# Shaping a minibinder against a GntR-family regulator

The target is a GntR-family protein from Hyphomicrobiales, annotated as a predicted transcriptional regulator of the propionate catabolism operon. The site is a broad surface of helices and their connecting loops, where charged, polar and hydrophobic side chains mingle.

The target sequence: MNDTVGRTILEGTEGDEQTLSDRAFRQISDAIVRGEIKPGAKLSEPDLSRRLGVSRGPLREAIRRLEERRLVTRSPRLGARVVTITQEMMSETFAIREVLEGLAAREAAGRITDAQVDELYTMLQAHETQLNLGSRGYVQNGADEDFHFAIVRYSGSSSLFHLLCDEYYQLIRLYRFQHAIVSGRAQRAFIEHQRIAAAIADRDADLAEMLMRRHIQASRANMEKALRAREEQEAASVSTRRRRKS

The starting minibinder, 65 residues long: MEEILEKIKEAAKEGNALRVAELYQEIMNEAVKRGKSPNEAWQYYASKVRKYAGKLLEFGLMLFW

Structure prediction before any mutation:
């Protein structure tokens, strides 16, 4: 992926406050998503300004954008702090994704071109290779593209793209990094993706929508199961520590 | 833990996104056994894993969704 829209637009105008704000936003969001800035941590403008080499104006704009993306919460007493994800937030996000991504799959079935069908199957072939071998081809051919984003793009709806791929994108990334995965789920998810793709390629809008909704429901169920298993492990760990002290 | 990190480095050299994600899960499970929350576990290993597996880990996790 050589050009992102942000990079192409701004390479000729170093020092542009929008460019600096964009970089600060991306750097901070990546740091939050990847755990370098912990949940609940206060965002210190002086510290961030020093660490990122960005003045306070662009930085304040970046923090405001982080609030809009729900990575940061602000309160009068506590200031701006990194979000702490709750089970309620996850449940709400997956419920929204289920309905909207289902609609995206339906719309994609009605609009996808033959060339885009080829792109979709090429992506799935690259994902299958990763599941079997861990091939380096995924990096060179755009194999790392998100299946869900591709479907939303093929839907042709700028509103769906904004909601799912812009506003909720960072939270989805954060959920993926923080939550446990269930053995065997990647193989099952791939089969579900294949079925959705086939329905879209067949132009079967009703089936595409139903399959996508079931896929999101399955992803939510697996996440909730994994979360409960971790809560049980945490409880067992506390009990073990108490036995050692007695 | 250093053993898991070495395996991550090897999987990352091979471009094996799925394996990197599975090994990351092992790190998370080990941290929980030691009383860490999932986010505390990620923070503990982020600087040690990020260089070798950052984008690859994110892709590997994506395969589960």

Each step alters the working design, meaning the best version so far. The structures are computed, and every gain or loss in binding reflects how a prediction model rates that variant's interface, with nothing measured in the lab.

## Contacts on helices 4 and 3

Step 1 is L63→I, in the binder's helix 4, and the modelled interaction gets weaker. L63 rests against the target's H127, whereas the isoleucine variant cannot be placed on the target with confidence. The two side chains are the same size, so shape is the likely issue: isoleucine branches right beside the backbone and is less comfortable in a helix. Leucine stays.

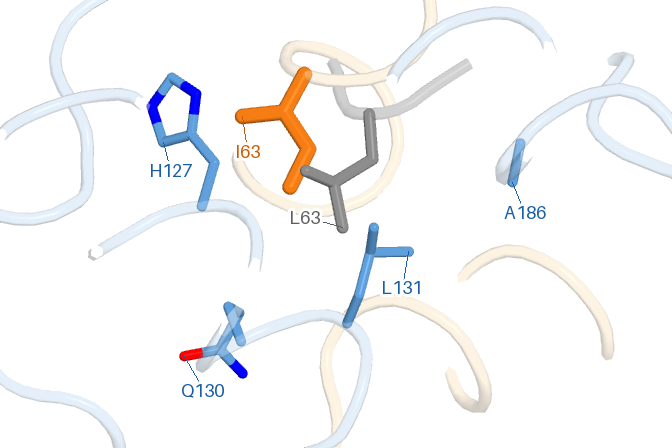
L63→I beside the target's H127, Q130 and L131, with the old side chain in gray, the new one in orange and target residues in blue. Each close-up shows one of several predicted models, with close polar atoms joined by dashes; the text counts only contacts that most of the models share.

Step 2, Q43→D in helix 3, leaves the modelled interaction about the same. The glutamine lies against the target's K38, and aspartate keeps that contact while adding a salt bridge. Elsewhere, binder F59 reaches target V139, but binder N16 and M28 lose touch with target G134 and R230. A surface salt bridge often yields little, since both charges are already well served by water. The change is not kept.

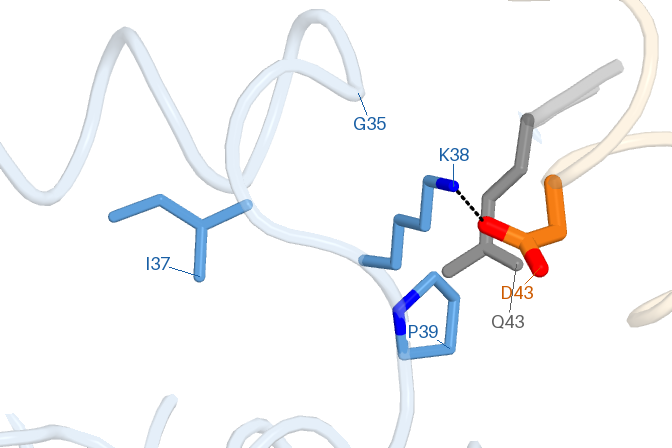
Q43→D with the target's G35, K38 and P39.

With G15→Y + W42→T in step 3, the modelled interaction is again essentially unchanged. Position 15, in a binder loop, keeps its backbone hydrogen bond to the target's Q130, and the new ring meets target G137. In helix 3, W42 lies against the target's G35 and F177, while threonine touches R34 and Q178 instead. The changes may each be neutral or may cancel, and neither goes forward.

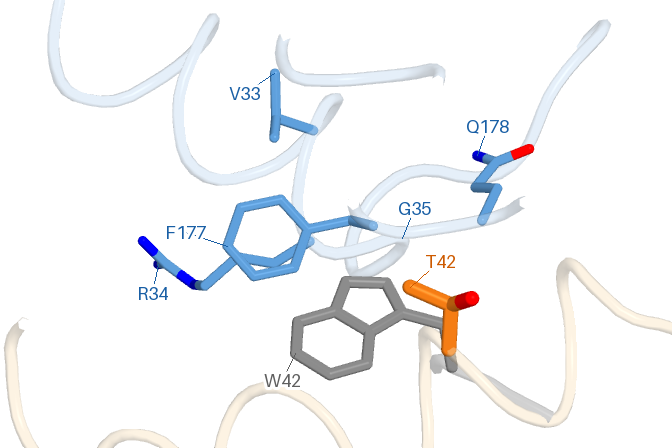
W42→T among the target's R34, G35, F177 and Q178.

## Along helix 4, and across to helix 2

Step 4 combines N29→Y + M62→A and weakens the modelled interaction. Position 29 in helix 2 only grazes the target with either side chain. In helix 4, M62 stretches across the target's E145, D146 and R176, and alanine hardly reaches the last two. Lost packing may contribute, though the effect cannot be separated from that of the new tyrosine. Both changes are dropped.

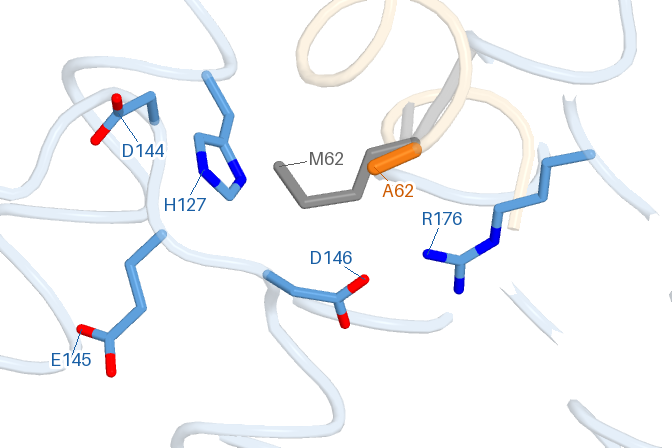
M62→A facing the target's E145, D146 and R176.

In step 5, V32→R + F59→L, the modelled interaction gets much weaker. V32 in helix 2 normally touches the target's Q233, and F59 in helix 4 nestles among the target's H127, Q130, Y138 and D144. The variant has no reliable placement. Leucine may be a poor substitute for a broad, flat ring, and arginine may bring unwelcome positive charge near target R230. The working design stands.

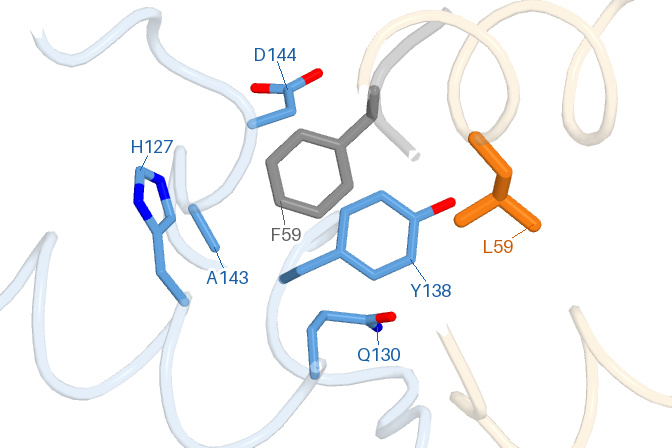
F59→L, with the variant laid onto the earlier design's pose, near the target's H127, Q130, Y138 and D144.

Step 6 changes two neighbours in helix 4, L56→W + L57→V, and the modelled interaction weakens sharply. The leucines sit against the target's Y138 and F177 respectively, and after the swap the prediction no longer settles on a trustworthy complex. Tryptophan adds bulk while valine shortens reach, so either could spoil the fit against those aromatic rings. The leucines remain.

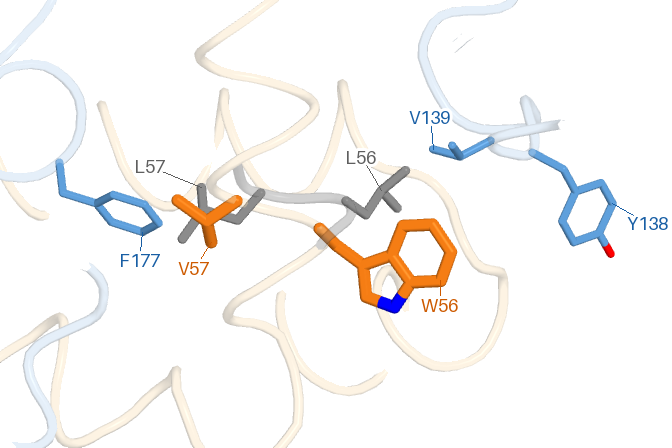
L56→W + L57→V with the target's Y138, V139 and F177.

N29→D + F64→L, step 7, gives a weaker modelled interaction. The aspartate turns a glancing contact with the target's R230 into a salt bridge, although binder M28 loses its contact with that arginine. At the end of helix 4, leucine retains phenylalanine's contacts with target I181 and A186 but misses R185. Next door, binder W65 loses its backbone hydrogen bond to target H193. The new charge pair apparently does not cover these losses, and the variant is set aside.

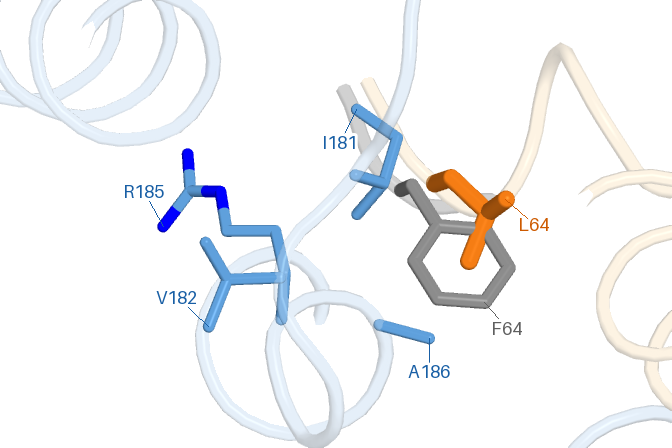
F64→L beside the target's I181, R185 and A186.

Step 8 makes Y24→I + L63→V, and the modelled interaction becomes far weaker. Y24 in helix 2 hydrogen-bonds to the backbone of the target's F177, which an isoleucine side chain cannot do. Valine replaces the leucine against target H127 with another residue branched near the backbone, echoing step 1. Either could matter, but the variant's position is too uncertain to show new contacts. Neither is kept.

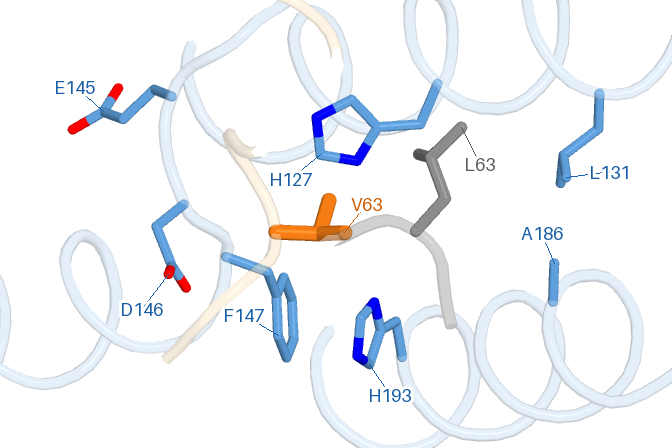
L63→V, with the variant laid onto the earlier design's pose, near the target's H127, L131, D146 and F147.

Step 9 makes M28→L + F64→Q, and the modelled interaction gets stronger. In helix 2, leucine gives up methionine's contact with the target's R230. Glutamine stays against target I181 but leaves R185 and A186. The gains appear elsewhere in helix 2: binder Y24 now touches target A180, and binder Q25 hydrogen-bonds to the backbone of target A180 and V182.

A small shift in how the binder sits may explain the result, even though salt bridges from binder R50 to target E36 and from binder E58 to target R34 disappear. Neither change can be credited alone, and both enter the working design.

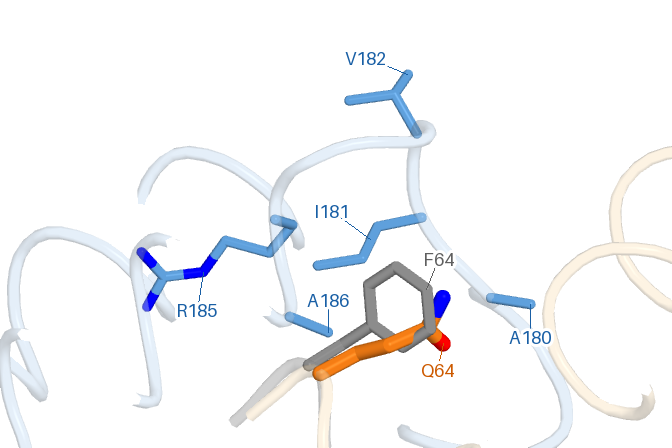
F64→Q next to the target's A180, I181, V182, R185 and A186.

## Helix 3 and its neighbours

The modelled interaction gets weaker with W42→Y + Q64→I in step 10. In the working design, W42 lies between the target's R34, G35 and P39 and its L174, F177 and Q178. Tyrosine adds hydrogen bonds to the target backbone but no longer reaches L174. Isoleucine touches target I181 just as glutamine does, yet binder W65 loses a backbone hydrogen bond to target H148. Extra hydrogen bonds at one spot need not improve the whole, and W42 and Q64 stay.

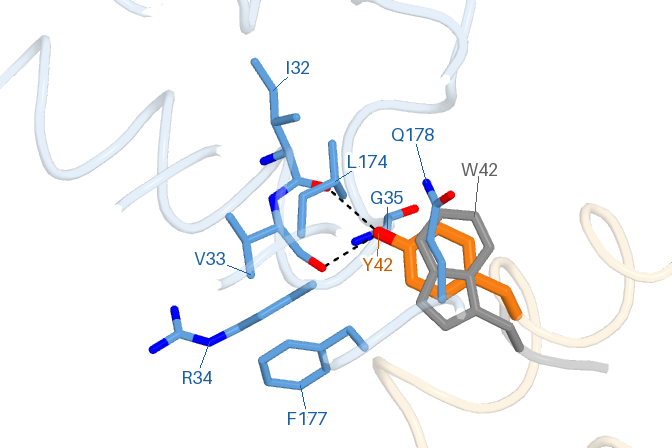
W42→Y among the target's V33, R34, G35, L174 and F177.

Step 11, N39→E + M62→H, weakens the modelled interaction greatly. N39 in helix 3 has no consistent partner, and glutamate merely brushes the target's P39 and T84. Histidine keeps methionine's contact with target D146 but loses E145, while binder W65 slips off target I181. A rigid ring may fit poorly at 62, though these modest differences do not explain so large a drop. The pair is discarded.

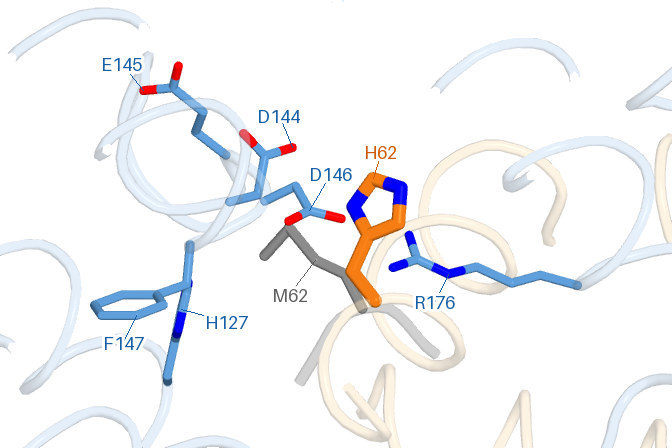
M62→H facing the target's E145, D146 and R176.

After V32→I + A46→G in step 12, the modelled interaction is weaker. Isoleucine sits against the target's R230 and Q233, where valine only skims Q233. Glycine, meanwhile, loses most of alanine's contact with target R34, and binder Y24 and Q25 let go of target A180 and V182. Glycine also tends to destabilize helices, so it may loosen helix 3. Neither change carries forward.

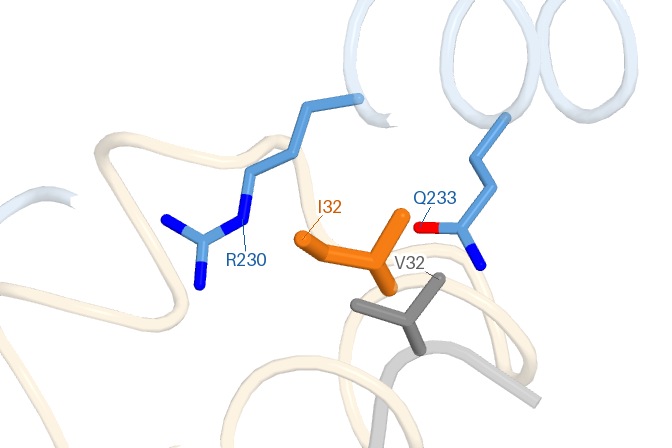
V32→I with the target's R230 and Q233.

Step 13 is the single change P38→E, which weakens the modelled interaction. The proline, early in helix 3, rests on the target's R230. Glutamate might be expected to pair with that arginine, but it finds no lasting contact, and the same Y24 and Q25 contacts vanish as in step 12. Proline's compact, rigid ring probably helps seat this end of the helix, and it is retained.

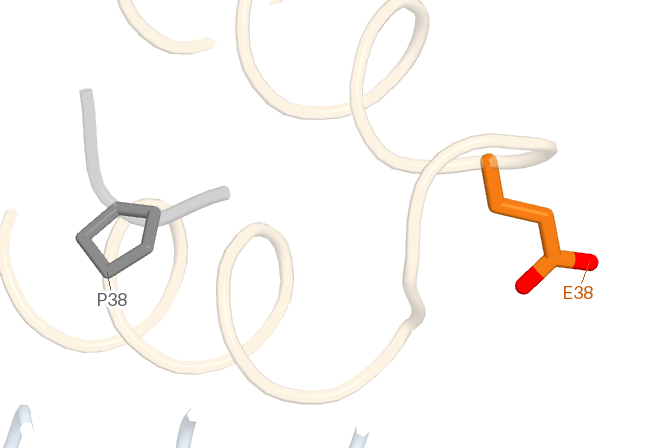
P38→E, with the old binder laid onto the new pose and no target residue close enough to be drawn.

Step 14 pairs E22→V + R50→A, which strengthens the modelled interaction. E22 in helix 2 only grazes the target's S183, and valine has no regular partner. In helix 3, R50 holds its positive charge close to the target's R34, and alanine keeps the contact without the charge. Relief of repulsion is a plausible explanation, although the changes are not tested separately. Helix 2 also trades some contacts at target A180 and V182 for others at R230, Q233 and E234. Both changes join the working design.

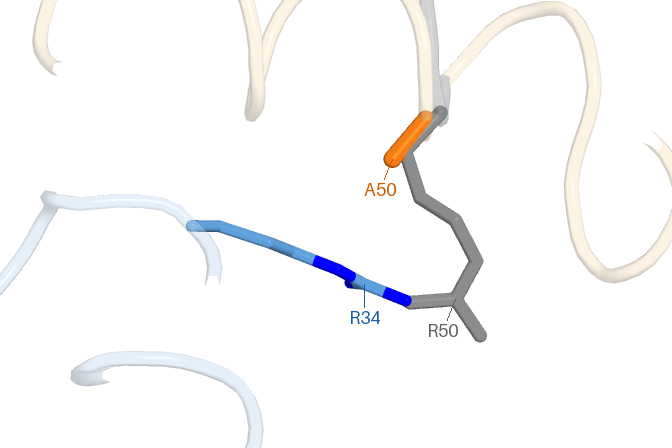
R50→A beside the target's R34.

## Helix 4 against the target's D146 and H127

With M62→S alone in step 15, the modelled interaction gets stronger. Methionine here touches the target's D146 and R176, and serine keeps only D146. Binder L18 also gains packing and a backbone hydrogen bond with target Q130. A small polar side chain may suit this acidic loop and let the binder settle in. That casts doubt on lost bulk as the cause in step 4, where alanine lacks serine's hydroxyl and comes with a second change. Serine is adopted.

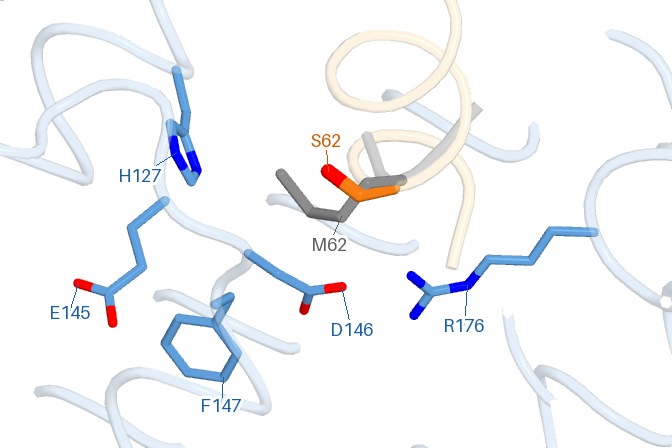
M62→S facing the target's E145, D146 and R176.

Step 16, L63→N, makes the modelled interaction much weaker. Leucine now lies against both H127 and Q130 of the target, and the asparagine variant has no dependable position. Asparagine is similarly branched but polar, which suggests that this spot needs leucine's hydrophobic surface as well as its shape. L63 stays.

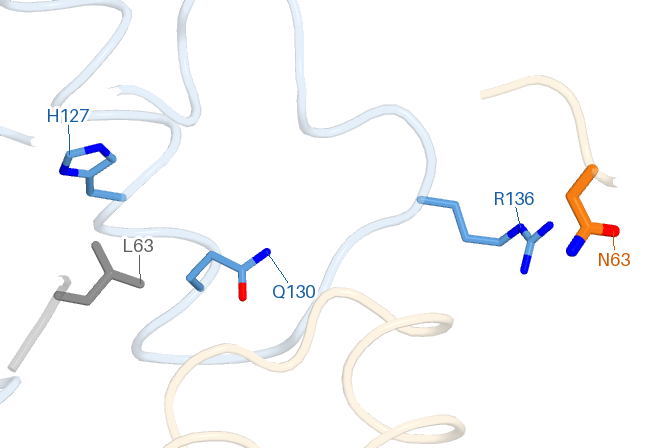
L63→N, with the variant laid onto the earlier design's pose, near the target's H127, Q130 and R136.

## The interface as a whole

The best design is the one from step 15, carrying E22→V + M28→L + R50→A + M62→S + F64→Q. Its modelled interaction is far stronger than the starting design's, and its interface is predicted with confidence.

Its sequence: MEEILEKIKEAAKEGNALRVAVLYQEILNEAVKRGKSPNEAWQYYASKVAKYAGKLLEFGLSLQW

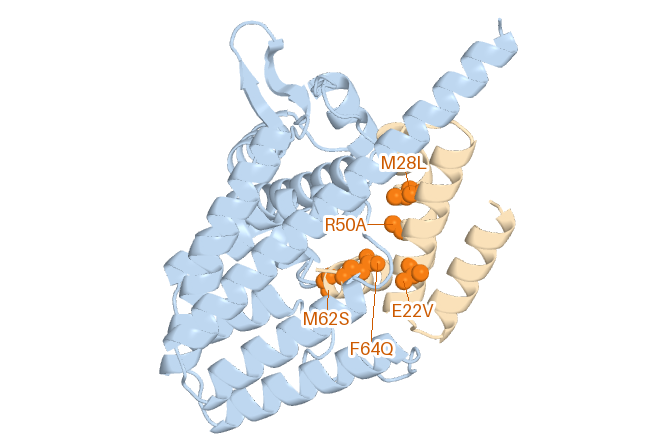
The whole final complex, with the target in pale blue, the binder in pale orange and side chains that differ from the start as orange spheres.

The predictions favor a binder whose helix 4 offers well-fitted hydrophobic side chains. The clearest case is leucine at 63 against target H127 and Q130, where isoleucine and asparagine each fare worse. Paired changes also support keeping binder F59, L56 and L57, along with Y24 for its hydrogen bond to target F177. Binder E58 pairs with target R173, and W65 sits among target F94, Y175 and M223, though neither binder position is varied.

Within the same helix, the predictions prefer a small, polar serine at 62 and, less certainly, glutamine at 64. In helix 3 they favor proline at 38 and, on evidence from paired changes, alanines at 46 and 50 facing target R34. Binder W42 makes broad contact, although an early variant with threonine there holds level.

The things to avoid, by these predictions, are a polar residue or branching beside the backbone at 63 and glutamate at 38, and probably also glycine at 46 and positive charge next to target R34. A new salt bridge is no guarantee of stronger predicted binding, so judge each change by what happens across the whole interface.